The target was a DNA-binding protein with the sequence: MSGNVWMFSDEIDDEDLEFMSHDYVTYNMACEYYRLGIKPVVCMAHEAGAVYKIRKKVLIRRSIFEAYLREQRKI

The starting antibody Fv, numbered sequentially along each chain, was: VH: QVQLQQSGPEDVKPGASVKISCKASGYSITSSDYTWNWVKQSPGKGLEWLAHIIYGDEPSYNPSLKSRATLTVDKSSSTVYLELRSLTSEDSSVYYCARAGLLPSARDDVYWGQGTTVTVSS VL: DIVMTQTPSSLPVSLGDQASISCRSSQSLDYDDFGSYVEWYLQKPGQSPKLLIYKVSNRASGVPDRFSGSGSGTDFTLKISRVEAEDLGIYYCFQDSHKPSTFGAGTKLELK

Predicted starting complex, target first:
Amino acid sequence: MSGNVWMFSDEIDDEDLEFMSHDYVTYNMACEYYRLGIKPVVCMAHEAGAVYKIRKKVLIRRSIFEAYLREQRKI
Amino acid sequence: QVQLQQSGPEDVKPGASVKISCKASGYSITSSDYTWNWVKQSPGKGLEWLAHIIYGDEPSYNPSLKSRATLTVDKSSSTVYLELRSLTSEDSSVYYCARAGLLPSARDDVYWGQGTTVTVSS
Amino acid sequence: DIVMTQTPSSLPVSLGDQASISCRSSQSLDYDDFGSYVEWYLQKPGQSPKLLIYKVSNRASGVPDRFSGSGSGTDFTLKISRVEAEDLGIYYCFQDSHKPSTFGAGTKLELK
Repeated sequence: MSGNVWMFSDEIDDEDLEFMSHDYVTYNMACEYYRLGIKPVVCMAHEAGAVYKIRKKVLIRRSIFEAYLREQRKI
Repeated sequence: QVQLQQSGPEDVKPGASVKISCKASGYSITSSDYTWNWVKQSPGKGLEWLAHIIYGDEPSYNPSLKSRATLTVDKSSSTVYLELRSLTSEDSSVYYCARAGLLPSARDDVYWGQGTTVTVSS
Repeated sequence: DIVMTQTPSSLPVSLGDQASISCRSSQSLDYDDFGSYVEWYLQKPGQSPKLLIYKVSNRASGVPDRFSGSGSGTDFTLKISRVEAEDLGIYYCFQDSHKPSTFGAGTKLELK
């Protein structure tokens, strides 16, 4: 359901583990997991340098994006 | 100049499906730099974002659609489609397509189609 | 879902008046370094919506400088310094900070 990436504990659930299993995610996957709008996701992913274009797909490197989110939110 | 031309009005019965279209001209729809959006305007109720797609990716839907909608893209005709299923009178609305820029430098790059009226009546 | 509460629902004016439209969100729309993703649209009679303001305060291309946006947190405002006839219609605020993106119910700017 919601993203628990801001939490450091045994409160990681199966949805978190499924999301964490992806090295790369689409903009829409990030929107769904973090409950963010598309515009902030795109802005933050570009600022983090986490965006990759592969043929017709645009993907976010999840680890880079999450490191950026932690730095911005001090988690 | 980007122009979005939508399909004409639809009069349908409850329980039916409708598939409305939005044809882009002046720009290729195969760029991942834009979202292609559908927005509903109900009589007297204003606007509701329904769905978007980034070319090459899976569509994203408003949960209010309750899995009754399918957004597709036809590359060869530069057309975006919205199919709505199991229609009720509450689906009677004007449906707009819109293209919006994704990159921070293109946030003001927004174009709207003329709207498609769907009337669901028994 | 984020509810965007617009006030007033109808705003009668005379040409040349200053107009002010408020939009309040049910939750804060702020992200630390990125601010809020709030937009304002105008829908003139018989037309599609048109973007006026993006990211709270930035005027879209071709939008006159008599339009200004401001706000943060939960409170956002659109101001028109001198209303002209072409400004009449329905104004909508819109947030894209949280999924799903949501619109306000609209404010009708109309002549007295």

All structures and effects described here were predicted by a structural model; they are plausible, but none was measured.

## Candidate 1

Light-chain S36F and D96L together sharply lowered predicted affinity. Light-chain D96 had lain against target G37 and K39 and hydrogen-bonded to the backbone of I38 and K39, which a leucine side chain cannot do. Light-chain S36 had made no steady contact. No reliable complex emerged, leaving the cause uncertain, and the starting design remained the parent.

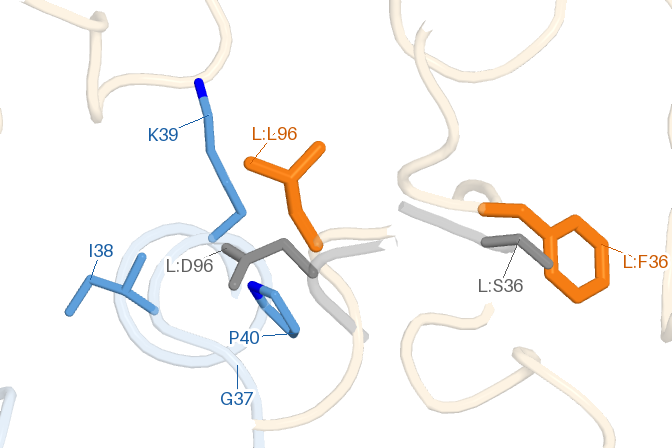
Light-chain D96L and S36F near target G37 to P40, with old side chains gray, new ones orange and target residues blue. Only one of the repeated predictions is pictured each time, with dashes for its possible hydrogen bonds; only those that persist from model to model count as bonds in the text.

## Candidate 2

Introducing light-chain F34L and Y37F was predicted to raise binding. The leucine kept target C43 and M44 but gave up E47 and Y68, while light-chain Y31 gained contact with M44. Light-chain F37 covered target K39 and P40 as the tyrosine had, suggesting that the hydroxyl was dispensable. Neither mutation could be credited alone, and both entered the parent.

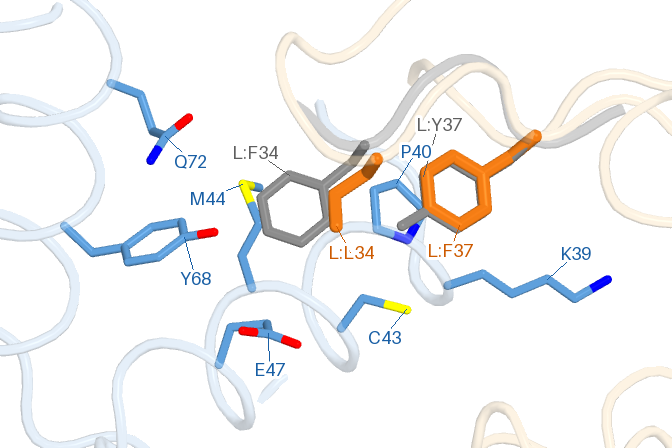
Light-chain F34L and Y37F with target K39, P40, C43, M44, E47 and Y68.

## Candidate 3

Calculations indicated that heavy-chain I54F with light-chain L34P disfavored complex formation. The phenylalanine kept target Y27 but exchanged I38 for V58. The proline preserved the leucine's contacts, yet light-chain Y31 lost target M44 and light-chain D33 approached the like-charged target E47, perhaps reflecting a reshaped loop. The parent was retained.

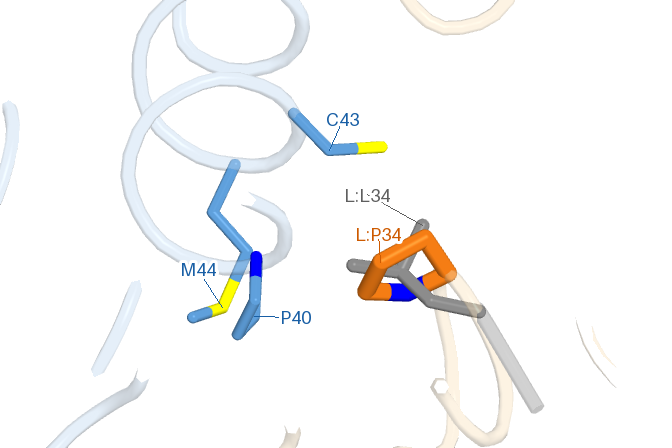
Light-chain L34P beside target P40, C43 and M44.

## Candidate 4

With light-chain D33W and D96K, modelled affinity fell steeply, and both were discarded. Light-chain D33 had only grazed target Q72. The new lysine would have brought a positive charge close to target K39, but without a dependable structure, repulsion remained an inference.

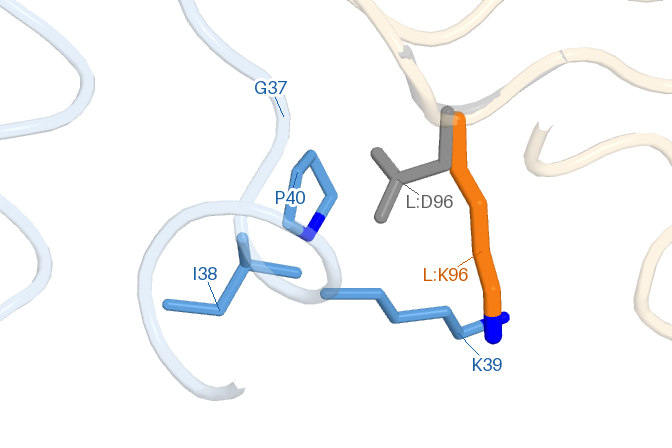
Light-chain D96K, laid onto the parent's pose, near target G37 to P40.

## Candidate 5

Heavy-chain I54S and S60V were expected to weaken binding greatly, and the parent stood. The isoleucine had rested on target Y27 and I38, whereas the serine replacing it merely brushed N28. Because the valine kept its position's contact with target N28, lost hydrophobic packing seemed the likelier cause.

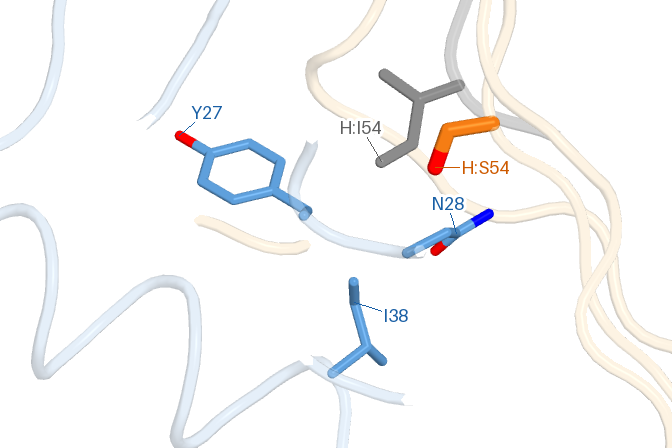
Heavy-chain I54S with target Y27, N28 and I38.

## Candidate 6

In the calculations, heavy-chain D57L with light-chain D96A strongly disfavored the complex. The leucine lost a hydrogen bond to target T26 and only skimmed that region. The alanine still met target K39 but no longer bonded to the backbone of I38 and K39. Either polar loss could have mattered, and neither mutation was kept.

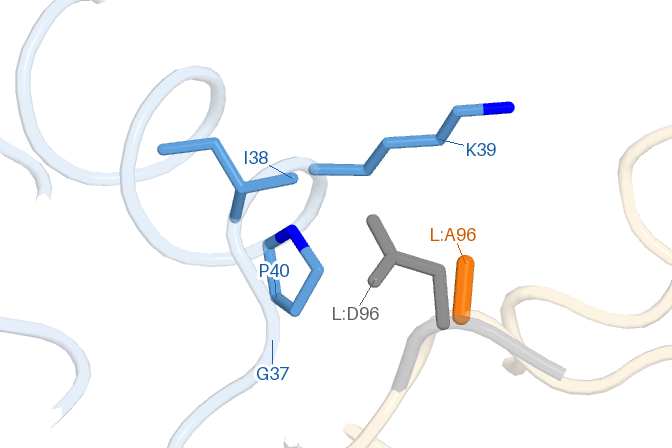
Light-chain D96A beside target G37 to P40.

## Candidate 7

Light-chain K99W raised predicted affinity and joined the parent. The tryptophan gave up a salt bridge with target E32 but lay against C31, E32, R35 and L36, preserving the backbone pairing with R35. Heavy-chain S60 gained a hydrogen bond to target E32, and light-chain D1 a salt bridge with target R35. The broad ring and these new bonds apparently outweighed the lost charge pair.

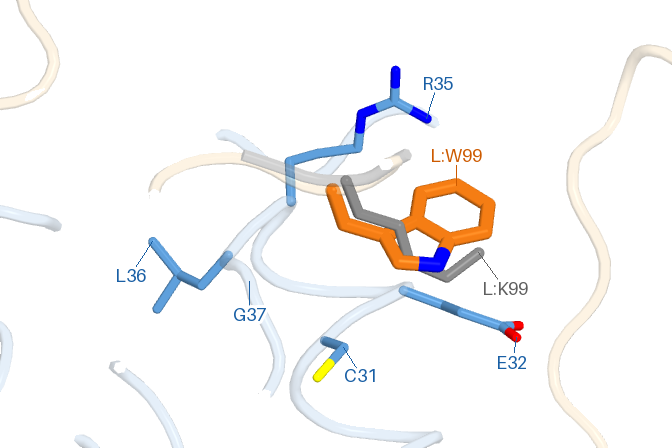
Light-chain K99W with target C31, E32, R35 and L36.

## Candidate 8

Introducing light-chain D30L and S97K lowered computed binding, so the parent stayed. Light-chain position 30 had no steady target contact before or after, and position 97 kept its backbone hydrogen bond with target G37. The contacts did not explain the decline.

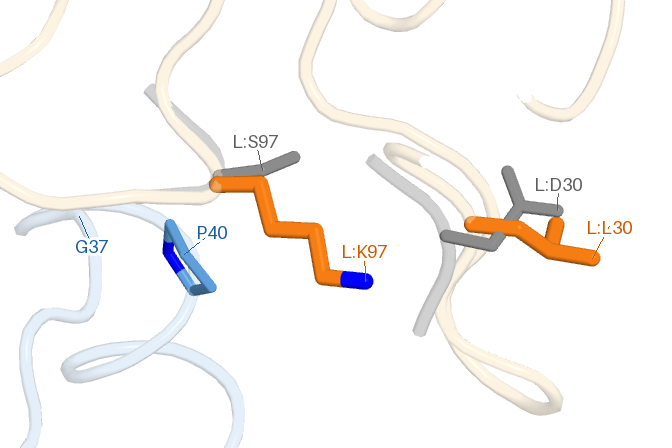
Light-chain S97K and D30L with target G37 and P40.

## Candidate 9

Calculations indicated that heavy-chain P59L was roughly neutral toward complex formation. Both side chains made only glancing contact with target N28 and E32, consistent with a peripheral position. Packing against target T26 passed from heavy-chain D57 to E58. The mutation was not adopted.

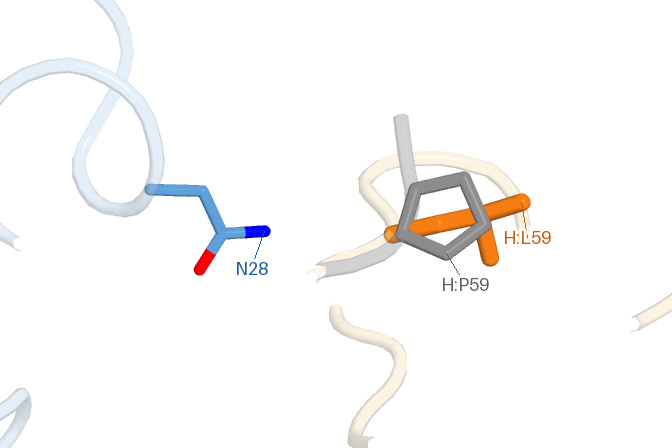
Heavy-chain P59L near target N28.

## Candidate 10

Light-chain D32N left predicted affinity about the same. The aspartate had scarcely reached target Q72, while the asparagine hydrogen-bonded to its backbone. Light-chain D33, however, lost its own bond to Q72, so gain and loss may have cancelled. The parent was unchanged.

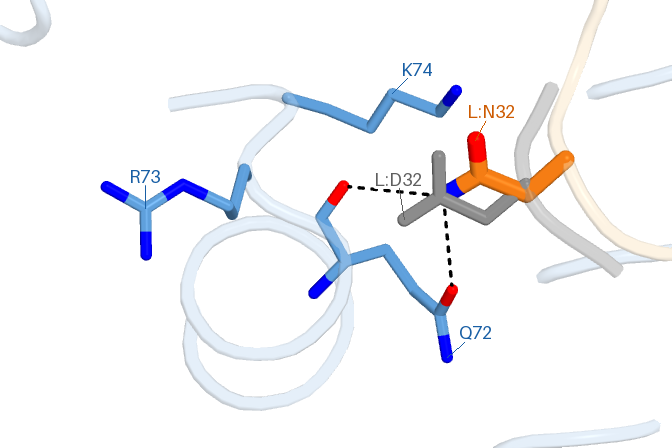
Light-chain D32N beside target Q72, R73 and K74.

## Candidate 11

Adding heavy-chain G56Y and light-chain L34W was predicted to leave binding much as it was. The tyrosine lay along target K56 and K57, where glycine had hardly touched K57. The tryptophan retained target C43 and M44, reached E47 and hydrogen-bonded to Y68. These extra contacts brought no evident benefit, and neither mutation was carried forward.

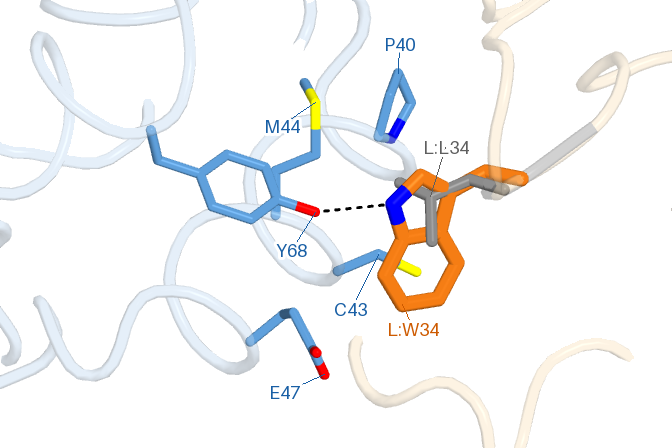
Light-chain L34W with target C43, M44, E47 and Y68.

## Candidate 12

By calculation, heavy-chain D57H with light-chain L34F favored complex formation, and this candidate became the parent. The histidine kept target T26, added K57 and hydrogen-bonded to the backbone of V58. Nearby, heavy-chain G56 and E58 gained hydrogen bonds to target K57 and T26, respectively. The restored phenylalanine added target E47 to C43 and M44. Either site could have supplied the gain.

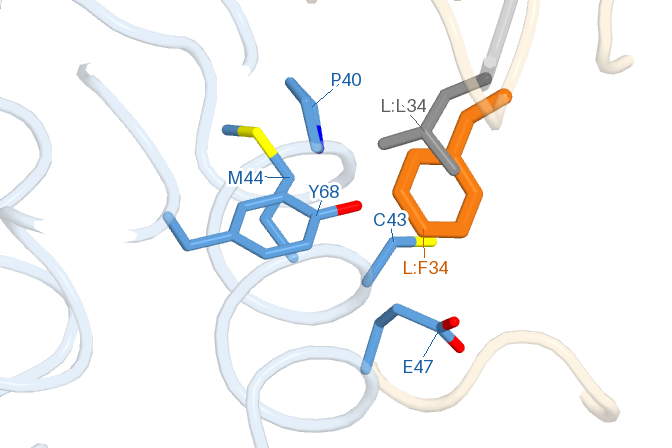
Light-chain L34F with target C43, M44, E47 and Y68.

## Candidate 13

Heavy-chain P104V and light-chain D32G reduced modelled affinity and were dropped. Both positions had only marginal contacts, which dwindled further. Although light-chain F34 gained target Y68, light-chain D30 and Y31 lost target K74, and light-chain D33 lost its bond to Y68. The flexible glycine may have loosened this loop.

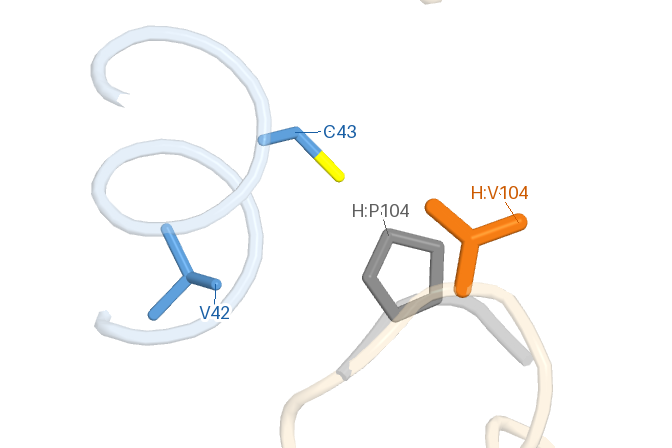
Heavy-chain P104V near target V42 and C43.

## Candidate 14

Introducing light-chain Y31K and F37L was predicted to cut binding severely. The tyrosine had contacted target L36, P40, M44 and K74, and the phenylalanine K39, P40 and C43. The candidate could not be placed reliably, possibly because both rings flanking target P40 were gone. The parent was retained.

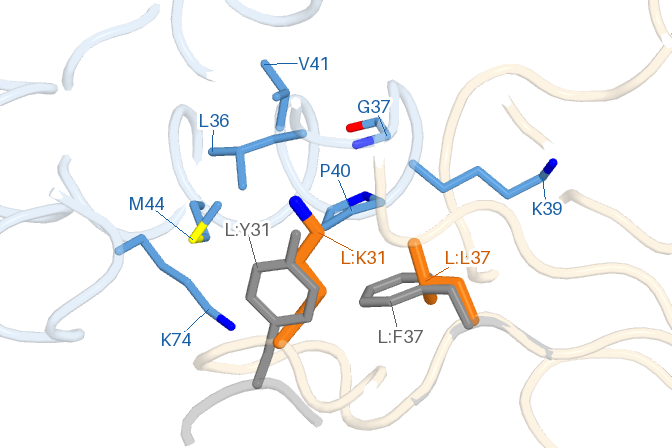
Light-chain Y31K and F37L, laid onto the parent's pose, with target L36, K39, P40, M44 and K74.

## Candidate 15

Calculations indicated that light-chain D33E with P100L disfavored the complex, and neither was kept. The longer glutamate held its bond to target Y68 but lost Q72 and approached E47, probably meeting repulsion. The leucine lost the proline's faint contact with target R35. Elsewhere, polar links to target R35, K57 and K74 disappeared.

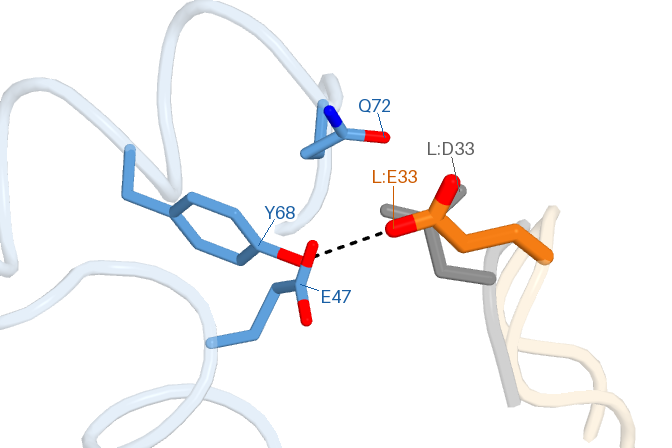
Light-chain D33E with target E47, Y68 and Q72.

## Candidate 16

With heavy-chain E58L and light-chain D96R, predicted affinity dropped far below that of the parent, which stayed. The glutamate had hydrogen-bonded to target T26, and the aspartate had formed a salt bridge with target K39 alongside its bonds to the target backbone. Neither replacement was likely to reproduce this chemistry, though no trustworthy complex was available to check.

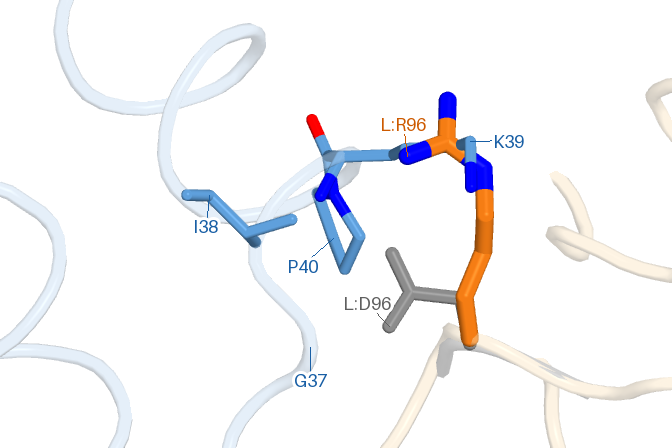
Light-chain D96R, laid onto the parent's pose, near target G37 to P40.

## Candidate 17

Introducing heavy-chain S32W and light-chain D96M was expected to leave binding essentially intact. The methionine touched target K39 without the aspartate's polar bonds, while heavy-chain R107 lost target K39 and heavy-chain H57 lost its packing against target T26. Where serine had grazed target V58, however, the tryptophan spread over K53, K56, K57 and V58, perhaps compensating. The parent was kept.

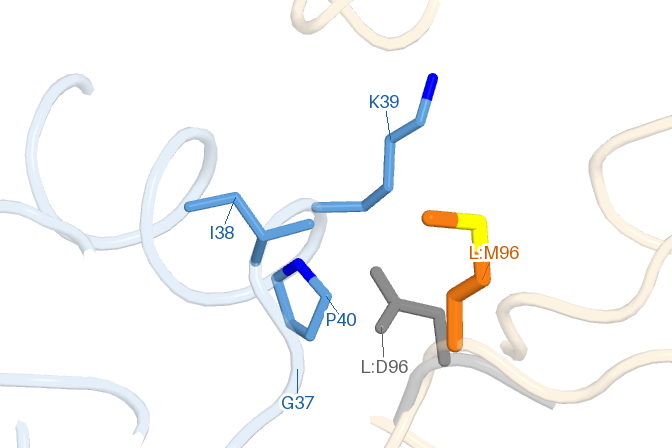
Light-chain D96M beside target G37 to P40.

## What the predictions favored

The best design was candidate 12, predicted to bind far better than the start. It carried heavy-chain D57H and light-chain Y37F and K99W: VH: QVQLQQSGPEDVKPGASVKISCKASGYSITSSDYTWNWVKQSPGKGLEWLAHIIYGHEPSYNPSLKSRATLTVDKSSSTVYLELRSLTSEDSSVYYCARAGLLPSARDDVYWGQGTTVTVSS VL: DIVMTQTPSSLPVSLGDQASISCRSSQSLDYDDFGSFVEWYLQKPGQSPKLLIYKVSNRASGVPDRFSGSGSGTDFTLKISRVEAEDLGIYYCFQDSHWPSTFGAGTKLELK

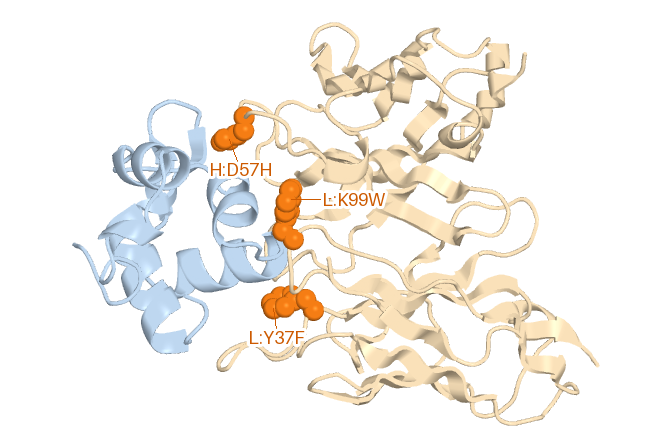
The final complex, with the target pale blue, the binder pale orange and side chains differing from the start as orange spheres.

The predictions favored a binder that enclosed target G37 to P40. Acidic light-chain E39 and D96 paired with target K39, and aromatic light-chain Y31 and F37 flanked target P40. Tryptophan at light-chain 99, against target C31, E32, R35 and L36, was the only improvement tested alone. Light-chain 34 accepted phenylalanine, leucine or tryptophan over target C43 and M44. Around target T26 to N28, the preferred heavy-chain arrangement combined aliphatic I54 with hydrogen-bonding H57 and E58.

What to avoid was less certain, because every predicted loss involved paired mutations. Replacing light-chain D96 accompanied large losses, except when methionine came with heavy-chain S32W. The predictions also argued against removing both rings around target P40, replacing heavy-chain I54, bringing an acid toward target E47, or placing glycine at light-chain 32 or proline at light-chain 34.